How does a protein grip a surface that is mostly oily, yet dotted with polar groups? Its side chains have to fit the hydrocarbon while leaving those groups with hydrogen-bond partners. That is the problem posed by this site on UPF0523 protein B from Dictyostelium discoideum.

Here is the target: MENNKKLTLCEIPNAFIQFFNNKDYENKSKLFNNTETDQWWVSGDKNVYPFAGSDSIQKRLDGFQTLQNGYDKYSMTLIDQIIDHERRIMLVVGKTVSMGFGMTKEYSNEYAFIISVNEDGKICAIKEYFDPSAYLKMAQSTPSLQGIFKNFFPDSFAPTSRD

And here is our starting nanobody: QVQLQESGGGLVQAGGSLRLSCAASGTIVRTNIMGWYRQAPGKEREFVAAILPSGRTAYADSVKGRFTISRDNAKNTVYLQMNSLKPEDTAVYYCAVIFFPSGAPPALLYWGQGTQVTVSS

The two are predicted to dock like this:
Amino acid sequence: MENNKKLTLCEIPNAFIQFFNNKDYENKSKLFNNTETDQWWVSGDKNVYPFAGSDSIQKRLDGFQTLQNGYDKYSMTLIDQIIDHERRIMLVVGKTVSMGFGMTKEYSNEYAFIISVNEDGKICAIKEYFDPSAYLKMAQSTPSLQGIFKNFFPDSFAPTSRD
Amino acid sequence: QVQLQESGGGLVQAGGSLRLSCAASGTIVRTNIMGWYRQAPGKEREFVAAILPSGRTAYADSVKGRFTISRDNAKNTVYLQMNSLKPEDTAVYYCAVIFFPSGAPPALLYWGQGTQVTVSS
């Protein structure tokens, strides 16, 4: 009889990072609570980054899963973590390196995840912060994406009038 | 896997019209940026038009006012209506998907097989 082992809070940071490295989407219910209703929020200006704001964990994972076979290279490395055991909230810092999809140069970014974990040892909420300048520079330098960014996000290619 | 199939190309006289279709797998048209690109012989692929999940559209300057991108979410299909065609529009036209997920770089352009459009003078 196989035991359903709960993840401890200390196990969550590495499990989260390795889930994406191992492309373990078939086993998402072992790490995530209720992906159709639990939320994954991403920082940023929605007028610049259409993914900014809240969406279900399921929609975020579906997007990542759809991209998985298009990478020539993808990895995430656990850089740092801070765990609040009483509140069951943690900071997980990861660094990604990726290549593929017509990119001519490796793309790298750092992500800070604020992760809430329920009593069953499963992730039930995520807040994500990243470096939007690195993301935008990669998008602007990728020829197949320039037409989209020029035409949908004109502020991404032109200085703003702030003065 | 993402599967894209373009259709509707052909030979047409200058000033004429064609409507291209792109059938896509799953719910990909509703949830992603869909686009049309084209490649003339000896040239690089260039952006033609795109449509966001929100319904916002954008066009290359060379086709603005003549081409219209649209979608039918129920059929998971994207269209490119091409009017007032010019010989300079002659190219292979490709349907494309641009994934724009949180937590990952925007990528990937899956391309269909392409459909030839030839505009004779």

We number sequentially along each chain, not by an antibody scheme. Every structure and every effect we discuss comes from a computed prediction of the interface, not from measurement.

At the outset, the binder's CDR3 loop lies among the target's Phe64, Leu67, Tyr71 and Tyr135, while CDR2 gathers around the target's Phe152. We compare each mutant with the working design, the best one so far.

## Ser54His

We begin in CDR2 with Ser54His, and the predicted effect is positive. Neither side chain keeps steady contact with the target. The CDR3 backbone gains hydrogen bonds to the target's Arg60, Tyr107 and Tyr111, but the contacts do not explain how. His54 enters the working design.

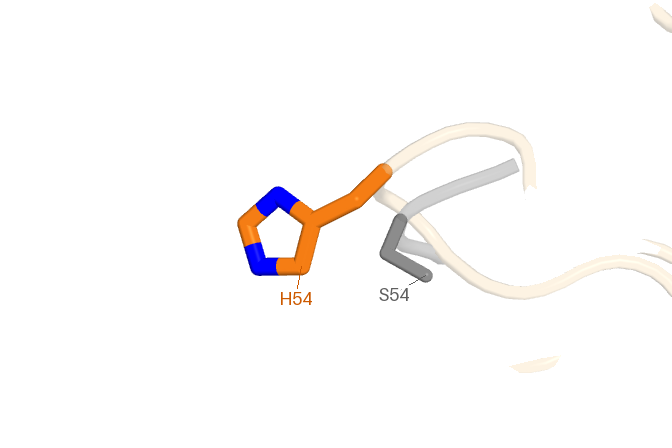
Ser54His, with no target residue close enough to draw; in the close-ups, the old side chain is gray, the new one orange and the target blue. Throughout, dashed lines are the polar contacts of just the one model drawn; the text counts only contacts that most of the models share.

## Pro106Phe

In CDR3, Pro106Phe is predicted to bind worse. Proline rests against the target's Tyr71, Met103 and Met138. Phenylalanine keeps Met103 but trades the others for Leu67 and Phe101, so the ring may not fit proline's niche in this loop. Proline stays.

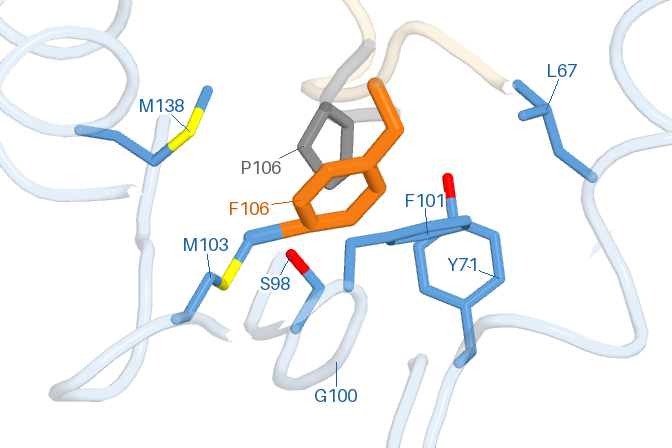
Pro106Phe, with target residues including Leu67, Tyr71, Phe101, Met103 and Met138.

## Pro106Met

Pro106Met comes out behind in the prediction. Methionine holds the target's Tyr71 and reaches Phe101, but loses Met103 and Met138. A flexible oily chain is apparently no substitute for proline here.

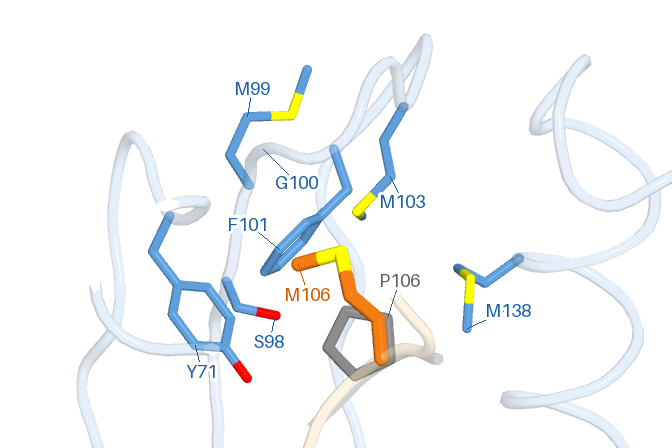
Pro106Met, with the target's Tyr71, Phe101, Met103 and Met138.

## Ala58Tyr

Back in CDR2, Ala58Tyr is predicted to be damaging. Alanine touches the target's Asn151 and Phe152; tyrosine keeps only Phe152. The binder shifts, and its Tyr37 loses a hydrogen bond to the backbone of the target's Ser144. This suggests too little room for the ring, and we keep alanine.

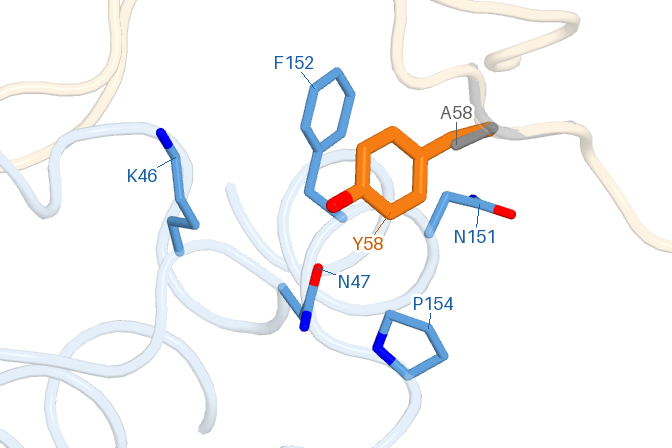
Ala58Tyr near the target's Asn151 and Phe152, with the old binder laid onto the new pose.

## Thr31Pro

The CDR1 mutant Thr31Pro is a poorer predicted binder. Threonine touches the target's Lys59, but the mutant cannot be placed on the target reliably, so its contacts are unknown. Proline's rigid backbone might disturb the loop, though that is conjecture.

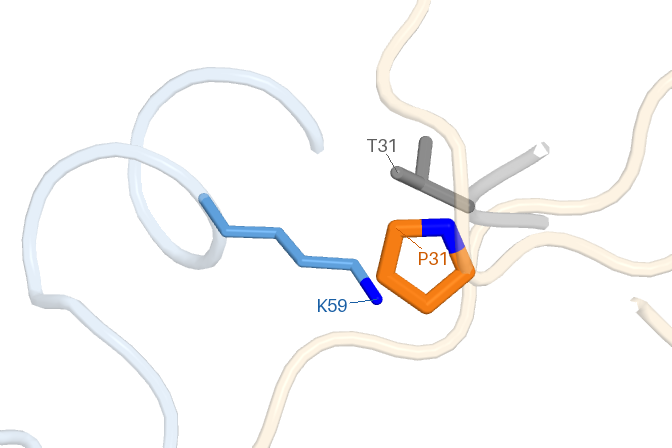
Thr31Pro near the target's Lys59, with the mutant laid onto the earlier design's pose.

## Tyr59Thr

For Tyr59Thr, in CDR2, the predicted effect is negative. Both side chains only graze the target's Asn151. CDR3, however, loses hydrogen bonds to the target's Arg60, Tyr107 and Glu128. Any link is indirect, and we retain tyrosine.

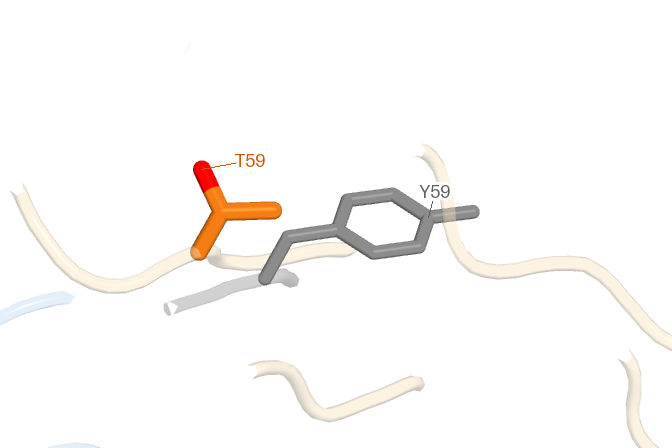
Tyr59Thr, with no target residue close enough to draw.

## Leu109Asp

Leu109Asp, late in CDR3, is predicted to bind worse. Leucine lies against the target's Ser144, whereas aspartate meets Phe101, an unpromising partner for a negative charge. The binder's Ala50 and Arg56 also lose their hold on the target's Phe152. Leucine remains.

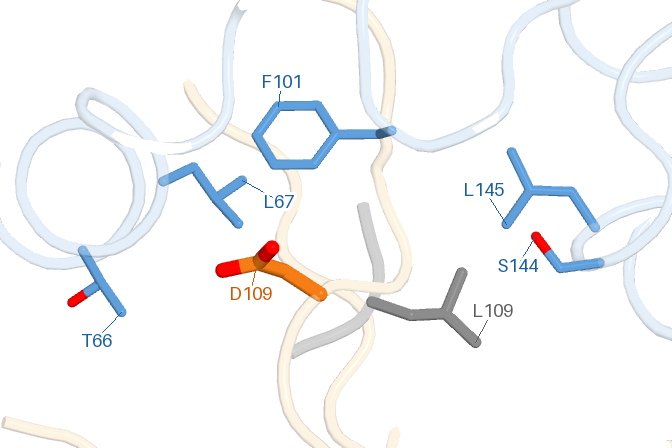
Leu109Asp, with the target's Phe101, Ser144 and Leu145.

## Pro105Phe

Pro105Phe, in CDR3, comes out ahead in the prediction. Proline touches the target's Phe64 and Leu67. Phenylalanine keeps Phe64 and extends to Phe20, Trp40, Tyr74 and Met76. It seems to fill a hydrophobic pocket beyond proline's reach, outweighing some contacts lost elsewhere. We carry Phe105 forward with His54.

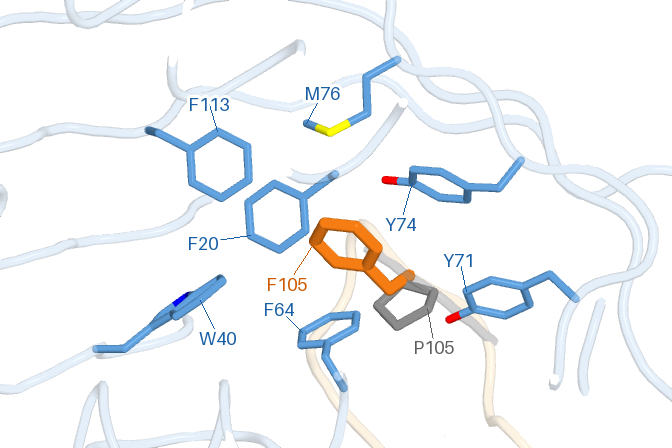
Pro105Phe, with the target's Phe20, Trp40, Phe64, Tyr74 and Met76.

## Phe99Asn

Phe99Asn, also in CDR3, is predicted to be tolerated, with no clear change. Phenylalanine lies along the target's Arg60, Gly63, Phe64 and Leu67, while asparagine just brushes Gly63 and Leu67. Evidently an extensive contact need not be an important one. The working design keeps phenylalanine.

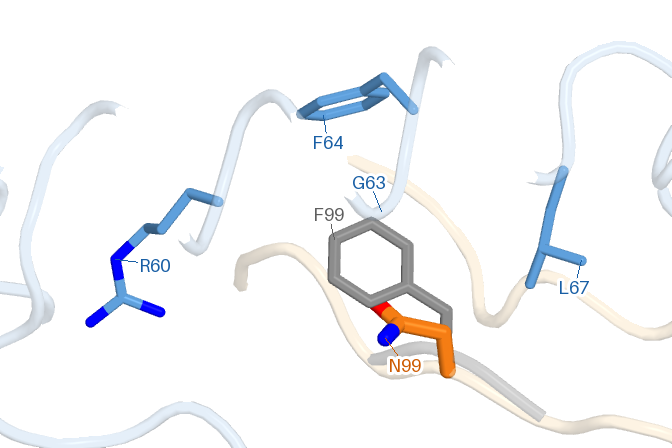
Phe99Asn, with the target's Arg60, Gly63, Phe64 and Leu67.

## Pro106Tyr

Pro106Tyr is predicted to bind far worse. Like proline, tyrosine makes a backbone hydrogen bond to the target's Tyr71 and touches Met103 and Met138. It gives up the target's Ser98 and Tyr107, gaining Phe101 and a hydrogen bond to Thr142. The hydroxyl may hold the ring awkwardly in these oily surroundings, though the contacts hardly account for so large a loss.

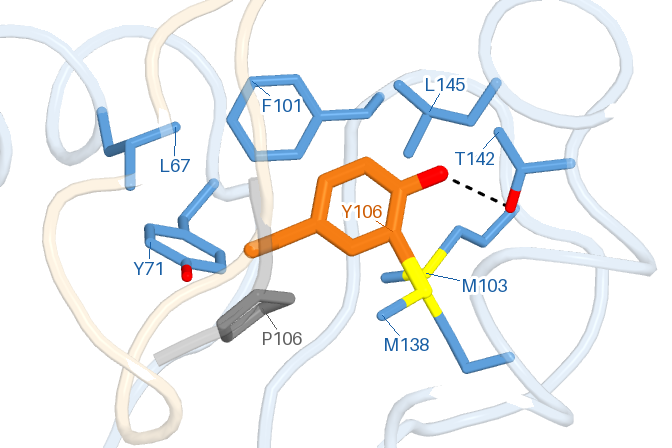
Pro106Tyr, with the target's Tyr71, Phe101, Met103, Met138 and Thr142.

## Ala50Tyr

With Ala50Tyr, in CDR2, we get a poorer predicted binder. Tyrosine keeps alanine's contact with the target's Phe152 and adds Gly147 and Ile148. But the binder's Phe105 loses the target's Met76, and its Tyr37 sits less snugly against the target's Ser144. The bulk perhaps props the surfaces apart, so alanine stays.

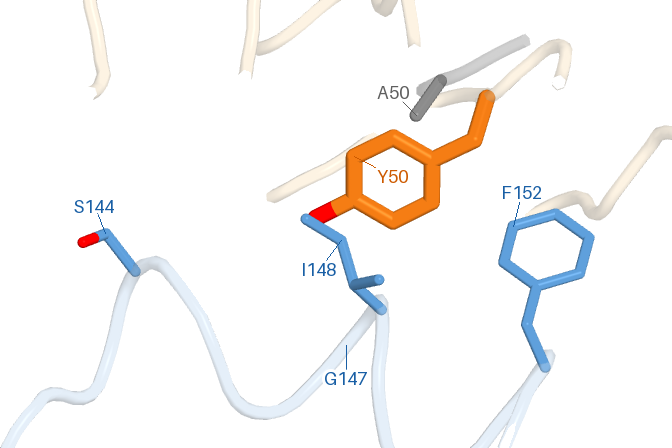
Ala50Tyr, with the target's Ser144, Gly147, Ile148 and Phe152.

## Pro106Phe

Pro106Phe, made on the current working design, is predicted to be advantageous. The backbone hydrogen bond to the target's Tyr71 survives, as do contacts with Met103, Tyr107 and Met138. The ring leaves the target's Ser98 and newly reaches Tyr135, Ala139, Thr142 and Leu145.

Notice that this same replacement fell behind earlier, and the only difference in sequence is the binder's Phe105. That neighbor presumably reseats the loop, giving the ring a different place to go. Phe106 joins the working design.

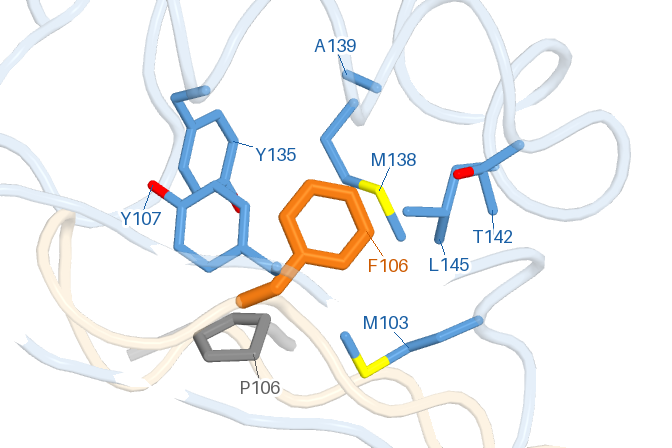
Pro106Phe, with the target's Met103, Tyr107, Tyr135, Met138, Ala139, Thr142 and Leu145.

## Phe99Ile

The predicted effect of Phe99Ile is neutral. Isoleucine keeps the target's Gly63 and Leu67 and exchanges Phe64 for Thr66. Together with the asparagine mutant, this suggests a permissive position. We leave phenylalanine in place.

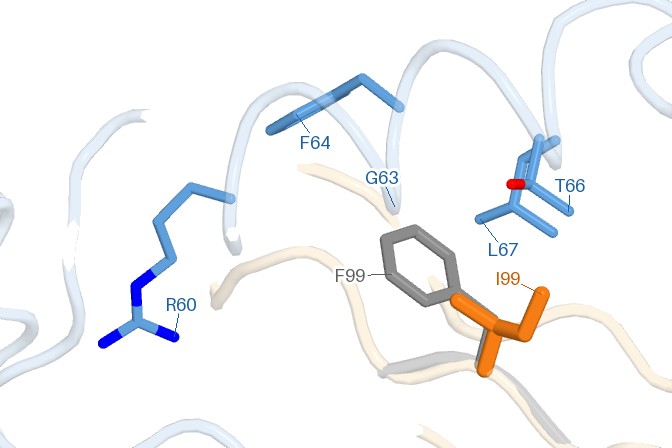
Phe99Ile, with the target's Gly63, Phe64, Thr66 and Leu67.

## Phe106Trp

Phe106Trp comes out far behind in the prediction. Tryptophan keeps all of phenylalanine's target partners except Thr142. However, the binder's Phe105 loses the target's Met76 and Thr96, and the backbone of the binder's Ala104 loses its hydrogen bond to Thr96. The larger ring probably pushes its neighbors out of place, and Phe106 stays.

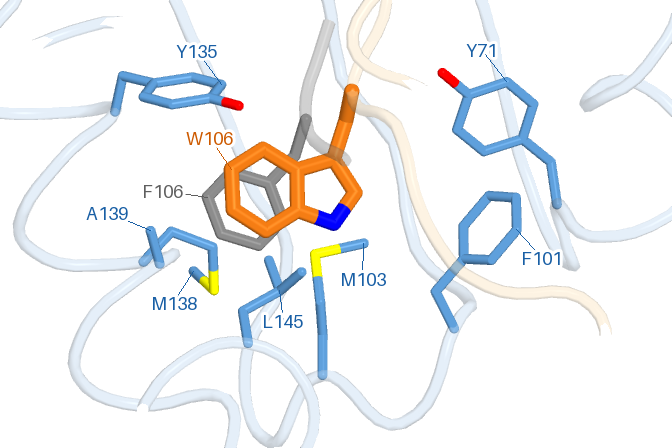
Phe106Trp, with the target's Tyr71, Met103, Tyr135, Met138, Ala139 and Leu145.

## Ile28Val

In CDR1, Ile28Val is predicted to bind about as well as the working design. Either residue only skims the target's Thr66, so one carbon fewer plausibly matters little. We keep isoleucine.

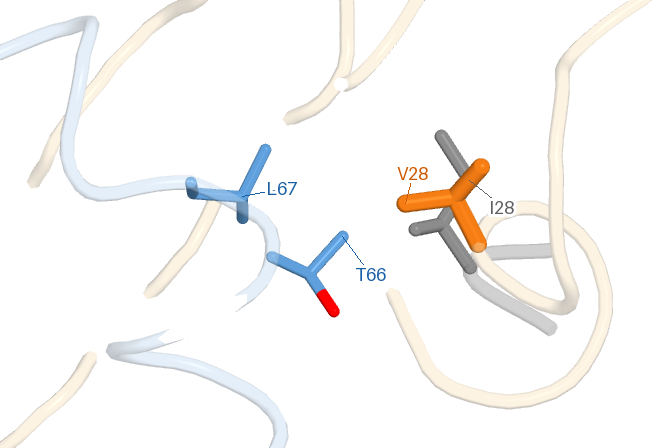
Ile28Val, with the target's Thr66 and Leu67.

## What this target wants

The best design is Ser54His/Pro105Phe/Pro106Phe, a far better predicted binder than the start, with a confidently modelled interface.

Its sequence is: QVQLQESGGGLVQAGGSLRLSCAASGTIVRTNIMGWYRQAPGKEREFVAAILPHGRTAYADSVKGRFTISRDNAKNTVYLQMNSLKPEDTAVYYCAVIFFPSGAFFALLYWGQGTQVTVSS

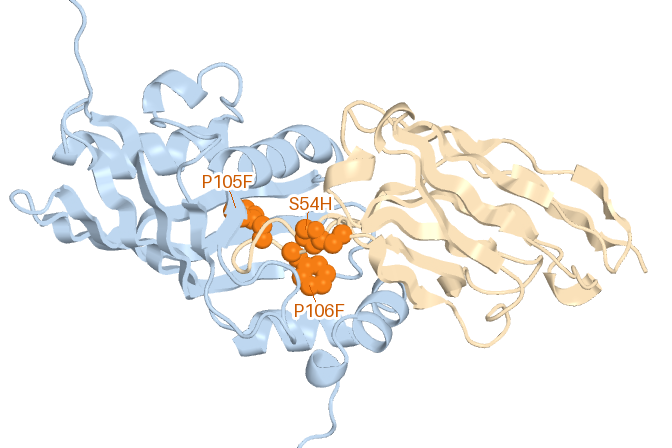
The final complex, with the target pale blue, the binder pale orange and the side chains that differ from the start as orange spheres.

The predictions favor adjacent phenylalanines in the binder's CDR3. Phe105 sits among the target's Phe64, Tyr74, Met76 and Thr96, and Phe106 lies against the target's Met103, Tyr135, Met138 and Leu145. Phenylalanine at 106 helps only once Phe105 is present, and even then an added hydroxyl or a larger ring is strongly disfavored.

Just before this pair, binder residues 101 to 104 meet the polar groups, hydrogen bonding to the target's Arg60, Thr96, Tyr107 and Glu128, mostly through the binder's backbone. The binder's Phe100 adds hydrophobic contact with the target's Phe51 and Phe149, though we have not varied it.

Around the target's Phe152, the predictions favor small alanines over tyrosines at binder positions 50 and 58. They also favor the binder's His54 and Tyr59, for reasons the contacts leave open, and accept the replacements tried at 28 and 99. They argue against proline at 31, aspartate at 109, and any bulk that gains contacts while unseating Phe105.